# Designing a minibinder against a HigA antitoxin

A phenylalanine stands out from one of the target's helices, with valine, methionine and isoleucine nearby and charged residues around the rim. The target is a HigA-family addiction module antidote protein from Bacteroidota, and the binder is an 85-residue miniprotein. All structures here are computed, so every effect on binding is a prediction rather than a measurement.

Target sequence: MSTYKVIGNDGRELRPAFPTHPGEVLEMELEARELKKSSFAMDLRMYPSHFSDILKGRRGISAAIALKLEKALGIDAAFWLRMQMDYDLAIERQKLVEA

Starting binder: DKRRKRYLLRLFIFLNELRAKGIAVSEEAIVELVVEVFGMSEEEARELLREAAKLGGFEIPQVPPEFDEETFRRLAEMLKKIMGQ

Predicted complex (target, then binder):
């Protein structure tokens, strides 16, 4: 199967980078909305340590957490889960190359 | 700038939705949508798109724009809705 190659306006191919953990995007979103991490964790009824682990990429976003984020932020749960899947696959693919 | 970071995140979400729906849109079409909906210059829109693509490791198709005004309007409305999130 052929894959599309993306060429930017400078003539360079826009190649896939290692995907960002959804926790990093979530942290950026909170910063953009000027929401405090601790207050937001409390709004989600989540232990601060668990929420911190998600933001740091040490804990993944489950379906339950994705639904909480959808309700709180208005960003579809499927978006969060898709990012988590992309990250998990990239990690596992990297293990296969380094093995 | 928090405002630019918000535009970046909304464009990033939009690109994810296009990929999830299997909608192929050229780089030029996306730039045009960003200019129209976000109200920024073409140069700024291209830079923003480059940043958004880096975030997600996206492959943006290099296909000539072949969609009509109706399709452009539909995609613009989709981006506007995401912008309001």
């Amino acid at each position: 199967m052929s894959t599309y190659k993306v060429i930017g306006n400078d003539g360079r191919e826009l190649r896939p980078a290692f995907p960002t953990h959804p926790g990093e995007v979530l942290e950026m979103e909170l910063e953009a909305r000027e929401l405090k991490k601790s207050s937001f964790a409390m709004d989600l009824r989540m232990y601060p340590s668990h929420f911190s682990d998600i933001l740091k990429g040490r804990r993944g976003i489950s379906a339950a957490i994705a639904l909480k984020l959808e309700k709180a932020l208005g960003i579809d749960a499927a978006f969060w889960l898709r990012m988590q899947m992309d990250y998990d696959l990239a990690i596992e693919r990297q293990k296969l190359v380094e093995a | 700038d928090k405002r630019r970071k918000r535009y970046l995140l909304r464009l990033f979400i939009f690109l994810n939705e296009l990929r999830a729906k299997g909608i192929a849109v050229s780089e030029e079409a996306i730039v045009e949508l960003v200019v129209e909906v976000f109200g920024m210059s073409e140069e700024e829109a291209r830079e923003l798109l480059r940043e958004a693509a880096k975030l997600g490791g996206f492959e943006i198709p290099q296909v000539p724009p072949e969609f009509d005004e109706e399709t452009f309007r539909r995609l613009a409305e989709m981006l506007k809705k995401i912008m309001g999130q």

The binder's helix 1 lies across that phenylalanine, the target's Phe79, while the end of helix 3 meets the target's Thr20 and Met28. Mutations are always in the binder, and the residues they touch belong to the target. Each design is built on the best design so far and compared with it.

## Helix 1 and the supporting contacts

We begin with Phe12Arg/Arg46Phe. Phe12 rests against the target's Val25, Phe79 and Met83, and Arg46 against its Asn9. Within the binder, these changes greatly decrease the predicted affinity, and they are dropped. The model finds no reliable placement for the binder. Burying a charge among hydrophobic side chains is the likely cost, though Arg46Phe may contribute.

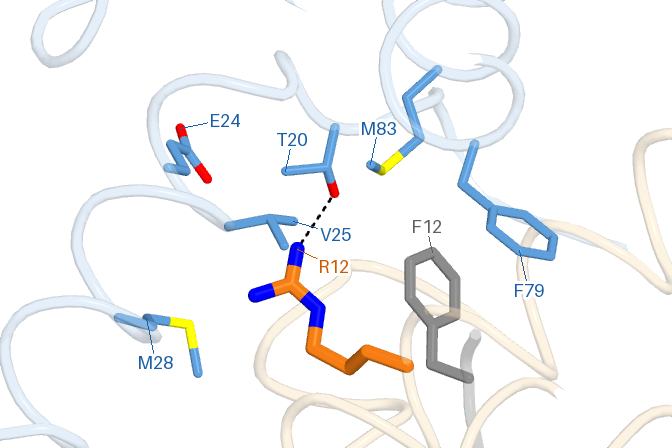
Phe12Arg near the target's Val25, Phe79 and Met83, with the old side chain gray, the new one orange and target residues blue. In every panel, a dashed line is a polar contact in that particular model; a bond that most other predictions lack is treated as absent in the text.

In Ile60Pro/Lys80Arg, the loop residue Ile60 touches the target's Val6, while Lys80 makes no lasting contact. Once these are introduced, the modelled interaction persists about unaltered, so the starting binder stays. Pro60 only grazes Val6 and Arg80 remains off the interface, suggesting that the Val6 contact is worth little.

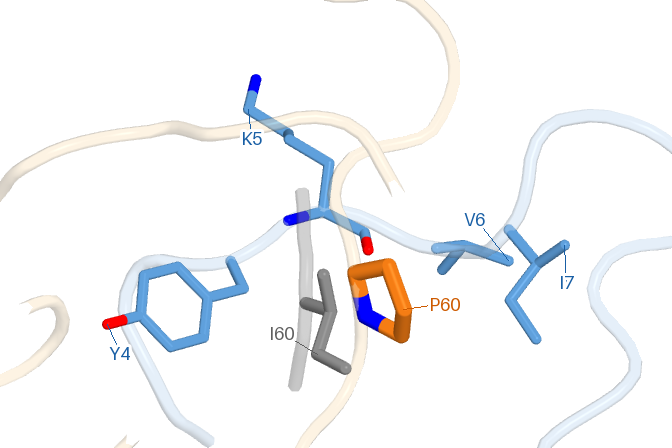
Ile60Pro beside the target's Tyr4, Lys5, Val6 and Ile7.

Next comes Lys2Glu/Leu55Phe. Lys2 forms a salt bridge with the target's Glu34, and Leu55 leans on Met28 while its backbone hydrogen-bonds to Thr20. This variant shows a loss in predicted affinity and is set aside. Glu2 now faces a like charge, and Phe55 spreads onto Glu24 and Val25. The binder moves, losing contacts with Tyr4, Val6 and Gly74. Repulsion, extra bulk or both could be responsible.

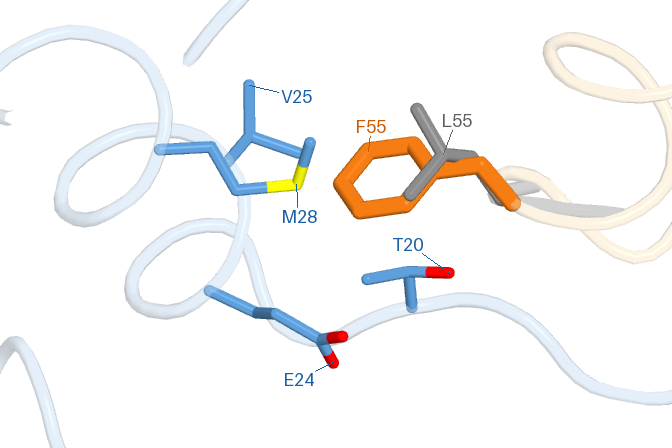
Leu55Phe near the target's Thr20, Glu24, Val25 and Met28, with the old binder overlaid on the new pose.

Lys5Met/Asn16Met alters helix 1, where Lys5 pairs with the target's Glu31 and touches Ala32, and Asn16 lies against Phe79. In the model, it seems to bind more strongly, and it becomes the best design so far. Met5 covers Met28, Glu31 and Ala32, Met16 reaches Phe79, Arg82 and Met83, and Leu55 gains a backbone-to-backbone hydrogen bond with Thr20. Flexible, nonpolar methionines probably bury enough surface to outweigh the lost salt bridge, though their shares cannot be separated.

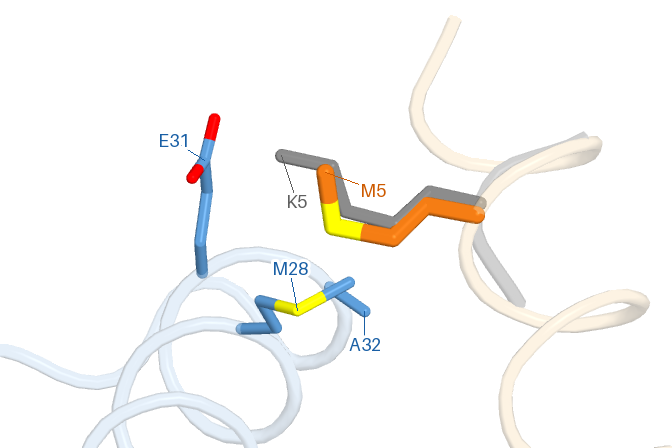
Lys5Met beside the target's Met28, Glu31 and Ala32.

## The binder's loops and tail

Arg50Glu/Glu59Gly changes Arg50, which has no stable partner, and Glu59, which here touches the target's Lys5 and Val6 and hydrogen-bonds to the Val6 backbone. The computed call is a gain in binding, and both mutations are kept. The binder repositions, with neither new residue holding onto the target. The contacts do not explain this gain.

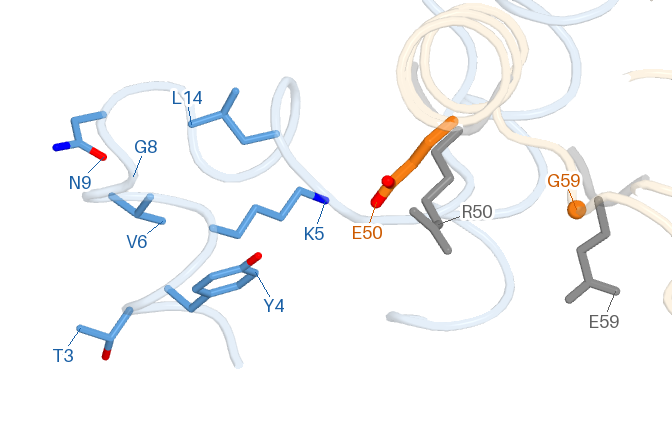
Glu59Gly and Arg50Glu near the target's Tyr4, Lys5, Val6 and Asn9.

In Pro64Ala/Arg73Gln/Gln85Thr, only the terminal Gln85 starts near the target, brushing Arg33, Gly74 and Ile75. These changes increase the predicted affinity, and all are carried forward. The binder settles differently, with Thr85 against Gly74 and its backbone hydrogen-bonded to Arg33. A better seated tail may help, although Ala64 and Gln73 could act indirectly from outside the interface.

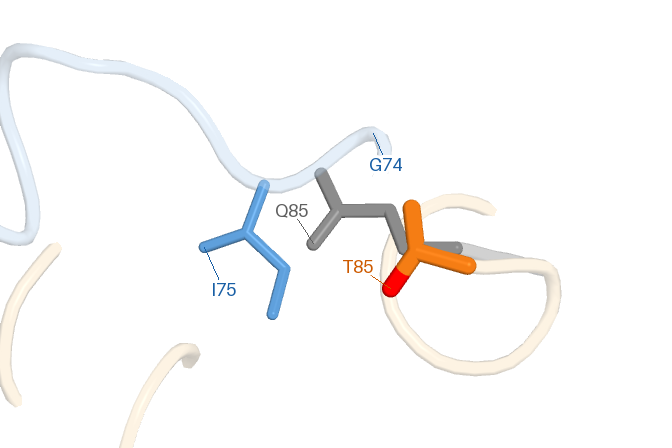
Gln85Thr by the target's Gly74 and Ile75, with the old binder overlaid on the new pose.

Arg6Gln/Phe58Tyr/Val63Ile replaces Arg6, which sits near the like-charged Arg33 of the target, and two loop residues without regular contacts. Once these are introduced, the modelled interaction weakens sharply, and they are discarded. Gln6 hydrogen-bonds to the Ala32 backbone, Tyr58 skims Pro16, Ile63 stays clear, and the binder moves. Removing a repulsion and adding a hydrogen bond would normally help, so these contacts leave the loss unexplained.

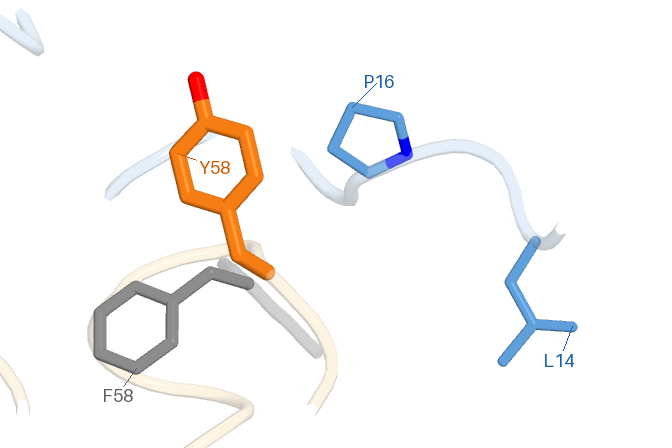
Phe58Tyr near the target's Leu14 and Pro16.

## Helix 3 and the flanks of helix 1

Glu50Ile/Leu55Lys/Gln62Leu changes two residues that stand clear of the target, along with Leu55, the partner of Thr20 and Met28. This variant shows a large loss in predicted affinity and is not kept. Ile50 reaches Gly8, Asn9 and Leu14, and Leu62 grazes Ile7. Lys55 forms a salt bridge with Glu24 and still touches Met28, but loses the backbone-to-backbone bond with Thr20. Plausibly, the added contacts cannot repay placing a charge where leucine fitted.

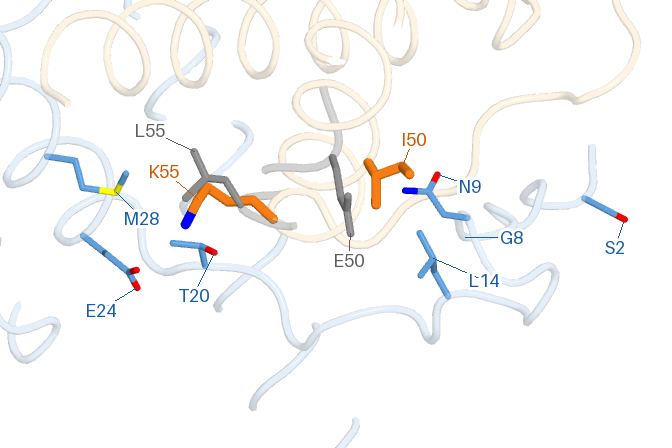
Leu55Lys and Glu50Ile with the target's Gly8, Asn9, Leu14, Thr20, Glu24 and Met28.

Arg6Lys/Ala20Leu revisits the arginine near the target's Arg33 and changes Ala20, which nestles against Arg82. It seems to bind less strongly in the model, and is dropped. Lys6 touches Ala32, Leu20 hardly meets Arg82, and the displaced binder loses the salt bridge between its Glu17 and Arg82. Leucine may be too large for alanine's place.

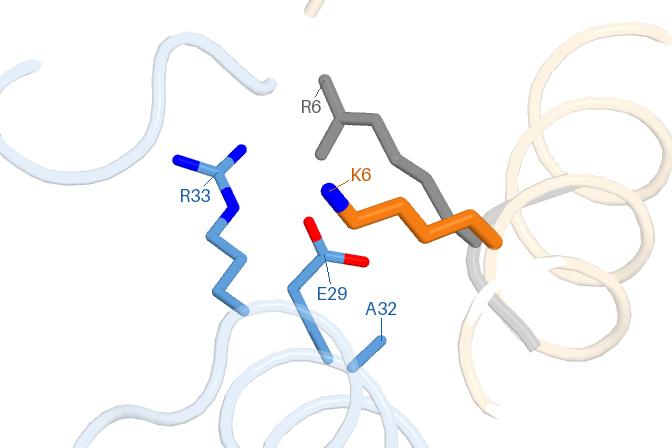
Arg6Lys beside the target's Glu29, Ala32 and Arg33.

In Met5Leu/Gly57Trp, Met5 starts against the target's Met28 and Ala32, and Gly57 passes lightly over Ala17, Phe18 and Pro19. The computed call is essentially no change, so the best design so far stands. Leu5 covers Met28, Glu31 and Ala32, and Trp57 finds Pro16. However, the binder moves, Met16 leaves Arg82 and Met83, and Leu55 loses its backbone-to-backbone bond. Gains and losses may cancel.

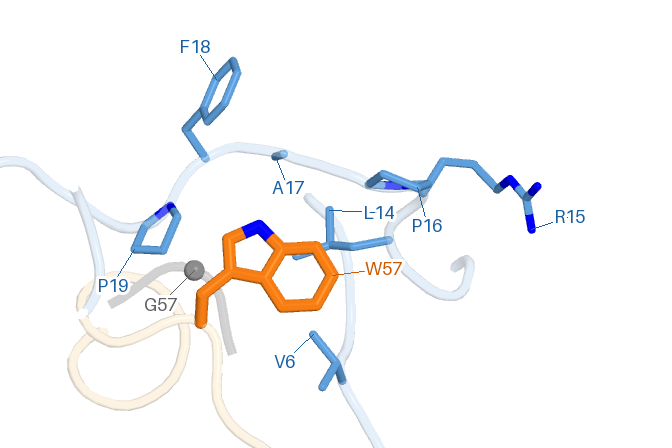
Gly57Trp along the target's Pro16, Ala17, Phe18 and Pro19.

Lys2Tyr/Phe12Leu changes Lys2, next to the target's Glu34, and Phe12, now resting on Phe79 and Met83. These changes leave the predicted affinity about the same and are not adopted. Tyr2 lies across Glu31, Ala32 and Glu34, while Leu12 keeps the phenylalanine's partners and adds Val25. Position 12 apparently does not need an aromatic ring.

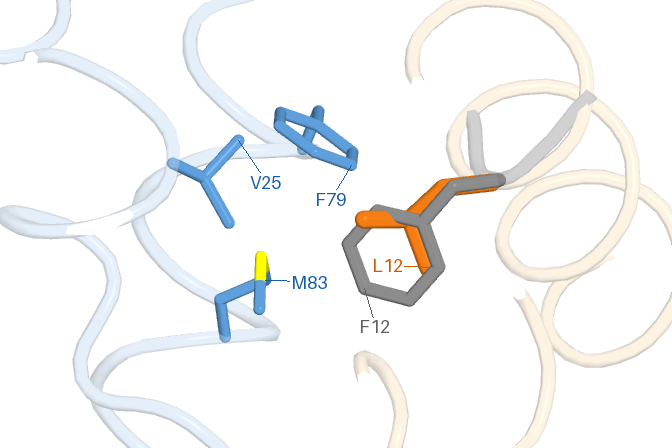
Phe12Leu among the target's Val25, Phe79 and Met83.

Arg6Tyr/Gly56Met replaces the neighbor of the target's Arg33 and the glycine ending helix 3, which skims Pro19. Once these are introduced, the modelled interaction weakens, and neither is kept. Tyr6 only brushes Ala32, and Met56 only brushes Pro19. The binder moves, gaining a backbone bond from Gly57 to Ala17 but losing Leu55's backbone-to-backbone bond and Met16's hold on Arg82 and Met83. Glycine can adopt backbone angles that other residues resist, which may matter at this helix end.

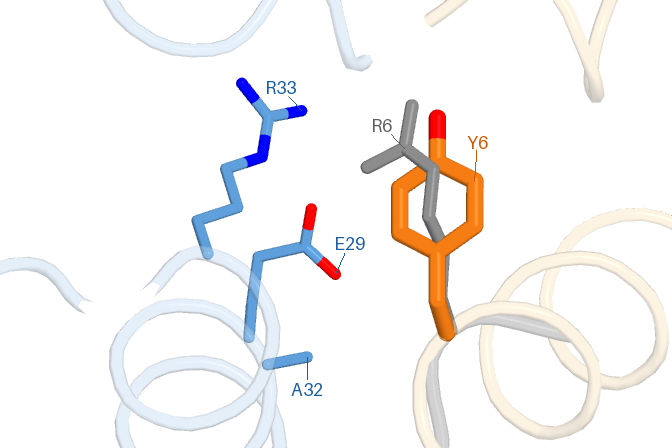
Arg6Tyr beside the target's Glu29, Ala32 and Arg33.

Leu55Phe/Gly56Ala enlarges both Leu55, seated at the target's Thr20 and Met28, and Gly56, beside Pro19. This variant shows a large loss in predicted affinity and is discarded. Phe55 spreads over Thr20, Glu24, Val25 and Met28, while Ala56 makes no lasting contact. The backbone-to-backbone bond disappears, and Met16 again slips off Arg82 and Met83. Added bulk or a constrained backbone here probably unseats helix 1 as well.

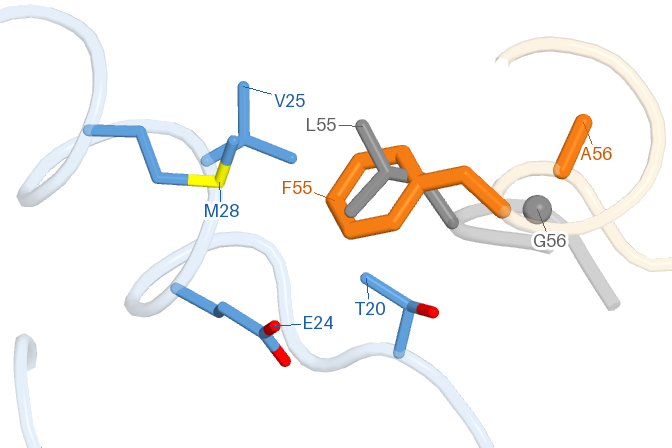
Leu55Phe and Gly56Ala near the target's Thr20, Glu24, Val25 and Met28.

Ala20Gly/Phe58Tyr trims the alanine touching the target's Arg82 and adds a hydroxyl to the unengaged Phe58. It seems to bind less strongly in the model, and is set aside. Gly20 scarcely reaches Arg82, and Tyr58 finds no partner. Glycine gives up packing and tends to destabilize helices, but Tyr58 has now appeared in two weaker designs and may share the blame.

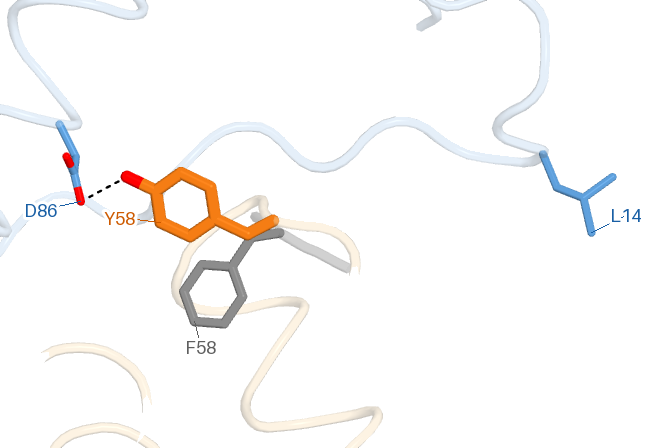
Phe58Tyr with the target's Leu14 and Asp86.

## The hydrophobic patch and its rim

In Phe12Leu/Val34Thr/Phe58Ile, only Phe12 starts in steady contact, with the target's Phe79 and Met83. The computed call is a gain in binding, making this the best design so far. Leu12 again adds Val25, Ile58 grazes Pro16, and Thr34 stays off the interface. Leucine may fit the patch better, but it brought no gain alongside Lys2Tyr, so it cannot take the credit alone.

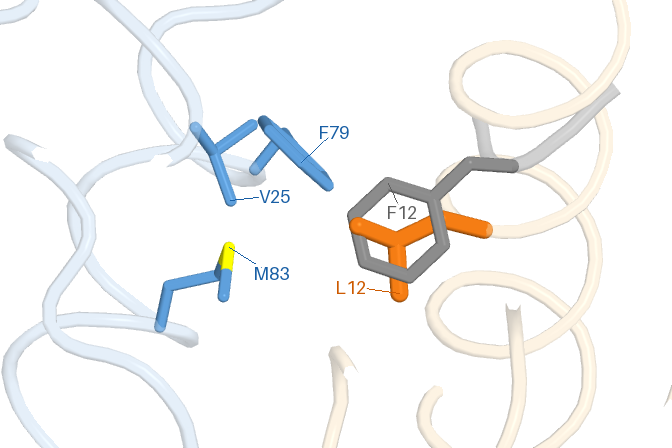
Phe12Leu against the target's Val25, Phe79 and Met83.

Ile13Arg/Phe67Ile/Thr85Asn changes Ile13, which lies on the target's Ile75 and Phe79, the unengaged Phe67, and Thr85, beside Gly74. These changes leave the predicted affinity about level and are not carried forward. Arg13 keeps both partners, presumably through its aliphatic stem, but approaches the like-charged Arg33. Ile67 stays clear, Asn85 hydrogen-bonds to Arg33 and Gly74, and the binder's Glu17 loses its salt bridge to Arg82. The new bonds may offset the poorer electrostatics.

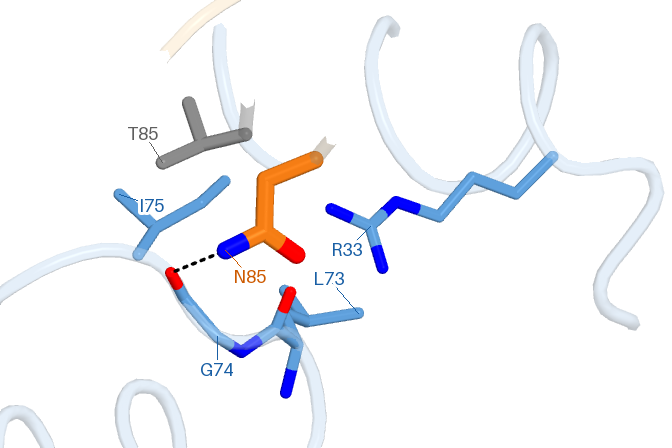
Thr85Asn beside the target's Arg33, Gly74 and Ile75.

Arg19Tyr/Gly56Pro replaces Arg19, which forms a salt bridge with the target's Asp86, and Gly56, which lightly touches Pro19 and Asp86. Once these are introduced, the modelled interaction weakens greatly, and they are dropped. Tyr19 finds no partner, Pro56 only skims Pro19, and the binder moves so that Leu55 leaves Met28. Both the lost charge pair and proline's rigid backbone are plausible causes.

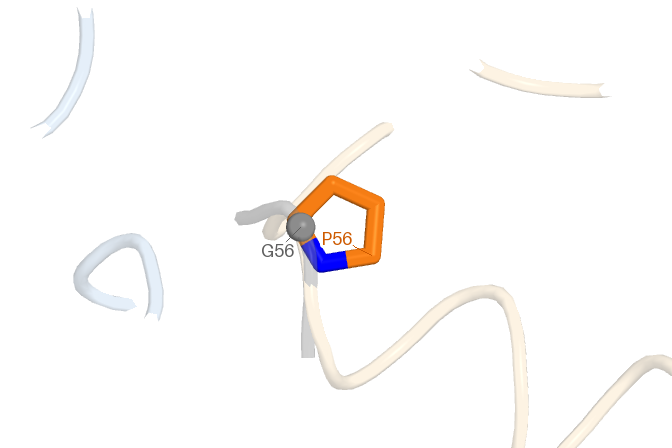
Gly56Pro, with no target residue close enough to be drawn.

## The whole interface

The best design overall is the one that introduces Phe12Leu/Val34Thr/Phe58Ile, on top of Lys5Met/Asn16Met, Arg50Glu/Glu59Gly and Pro64Ala/Arg73Gln/Gln85Thr. It is predicted to bind far better than the starting binder, with a confidently modelled interface.

Final binder: DKRRMRYLLRLLIFLMELRAKGIAVSEEAIVELTVEVFGMSEEEARELLEEAAKLGGIGIPQVAPEFDEETFQRLAEMLKKIMGT

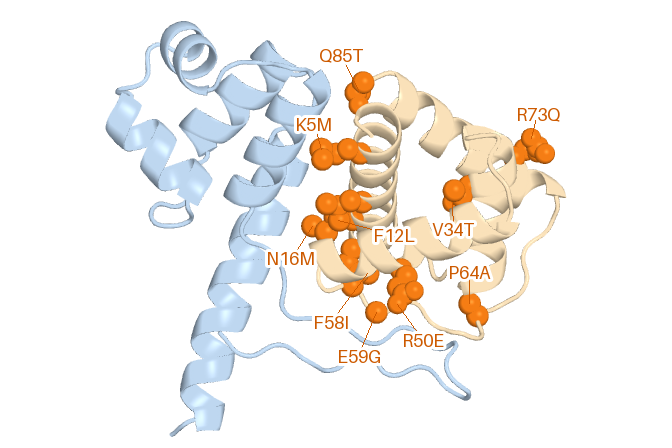
The final complex, with the target pale blue, the binder pale orange and side chains that differ from the start as orange spheres.

The predictions favor a nonpolar stripe along helix 1. The binder's Met5 and Leu9 cover the target's Met28, while Leu12, Ile13 and Met16 surround Phe79 and extend to Val25, Ile75 and Met83. Leucine appears acceptable at position 5, as does phenylalanine at 12. Arginine seems tolerable at 13 but is best avoided at 12.

Around that stripe, the models favor complementary charges: the binder's Arg10 with the target's Glu29, Glu17 with Arg82, and Arg19 with Asp86. They also favor a small alanine at position 20 against Arg82 and a short polar residue at 85 beside Gly74. At the end of helix 3, they prefer Leu55, bonded through its backbone to Thr20 and touching Met28, followed by Gly56. Contacts with the target's N-terminal stretch look dispensable.

Every design that replaces the binder's Arg6, Ala20, Leu55 or Gly56 is predicted to bind less well, as are those placing glutamate at 2 or tyrosine at 19 or 58. Because mutations always come in groups, these are cautions rather than isolated effects. Overall, the predictions favor keeping helix 1 and Leu55 seated together over adding contacts at the edges.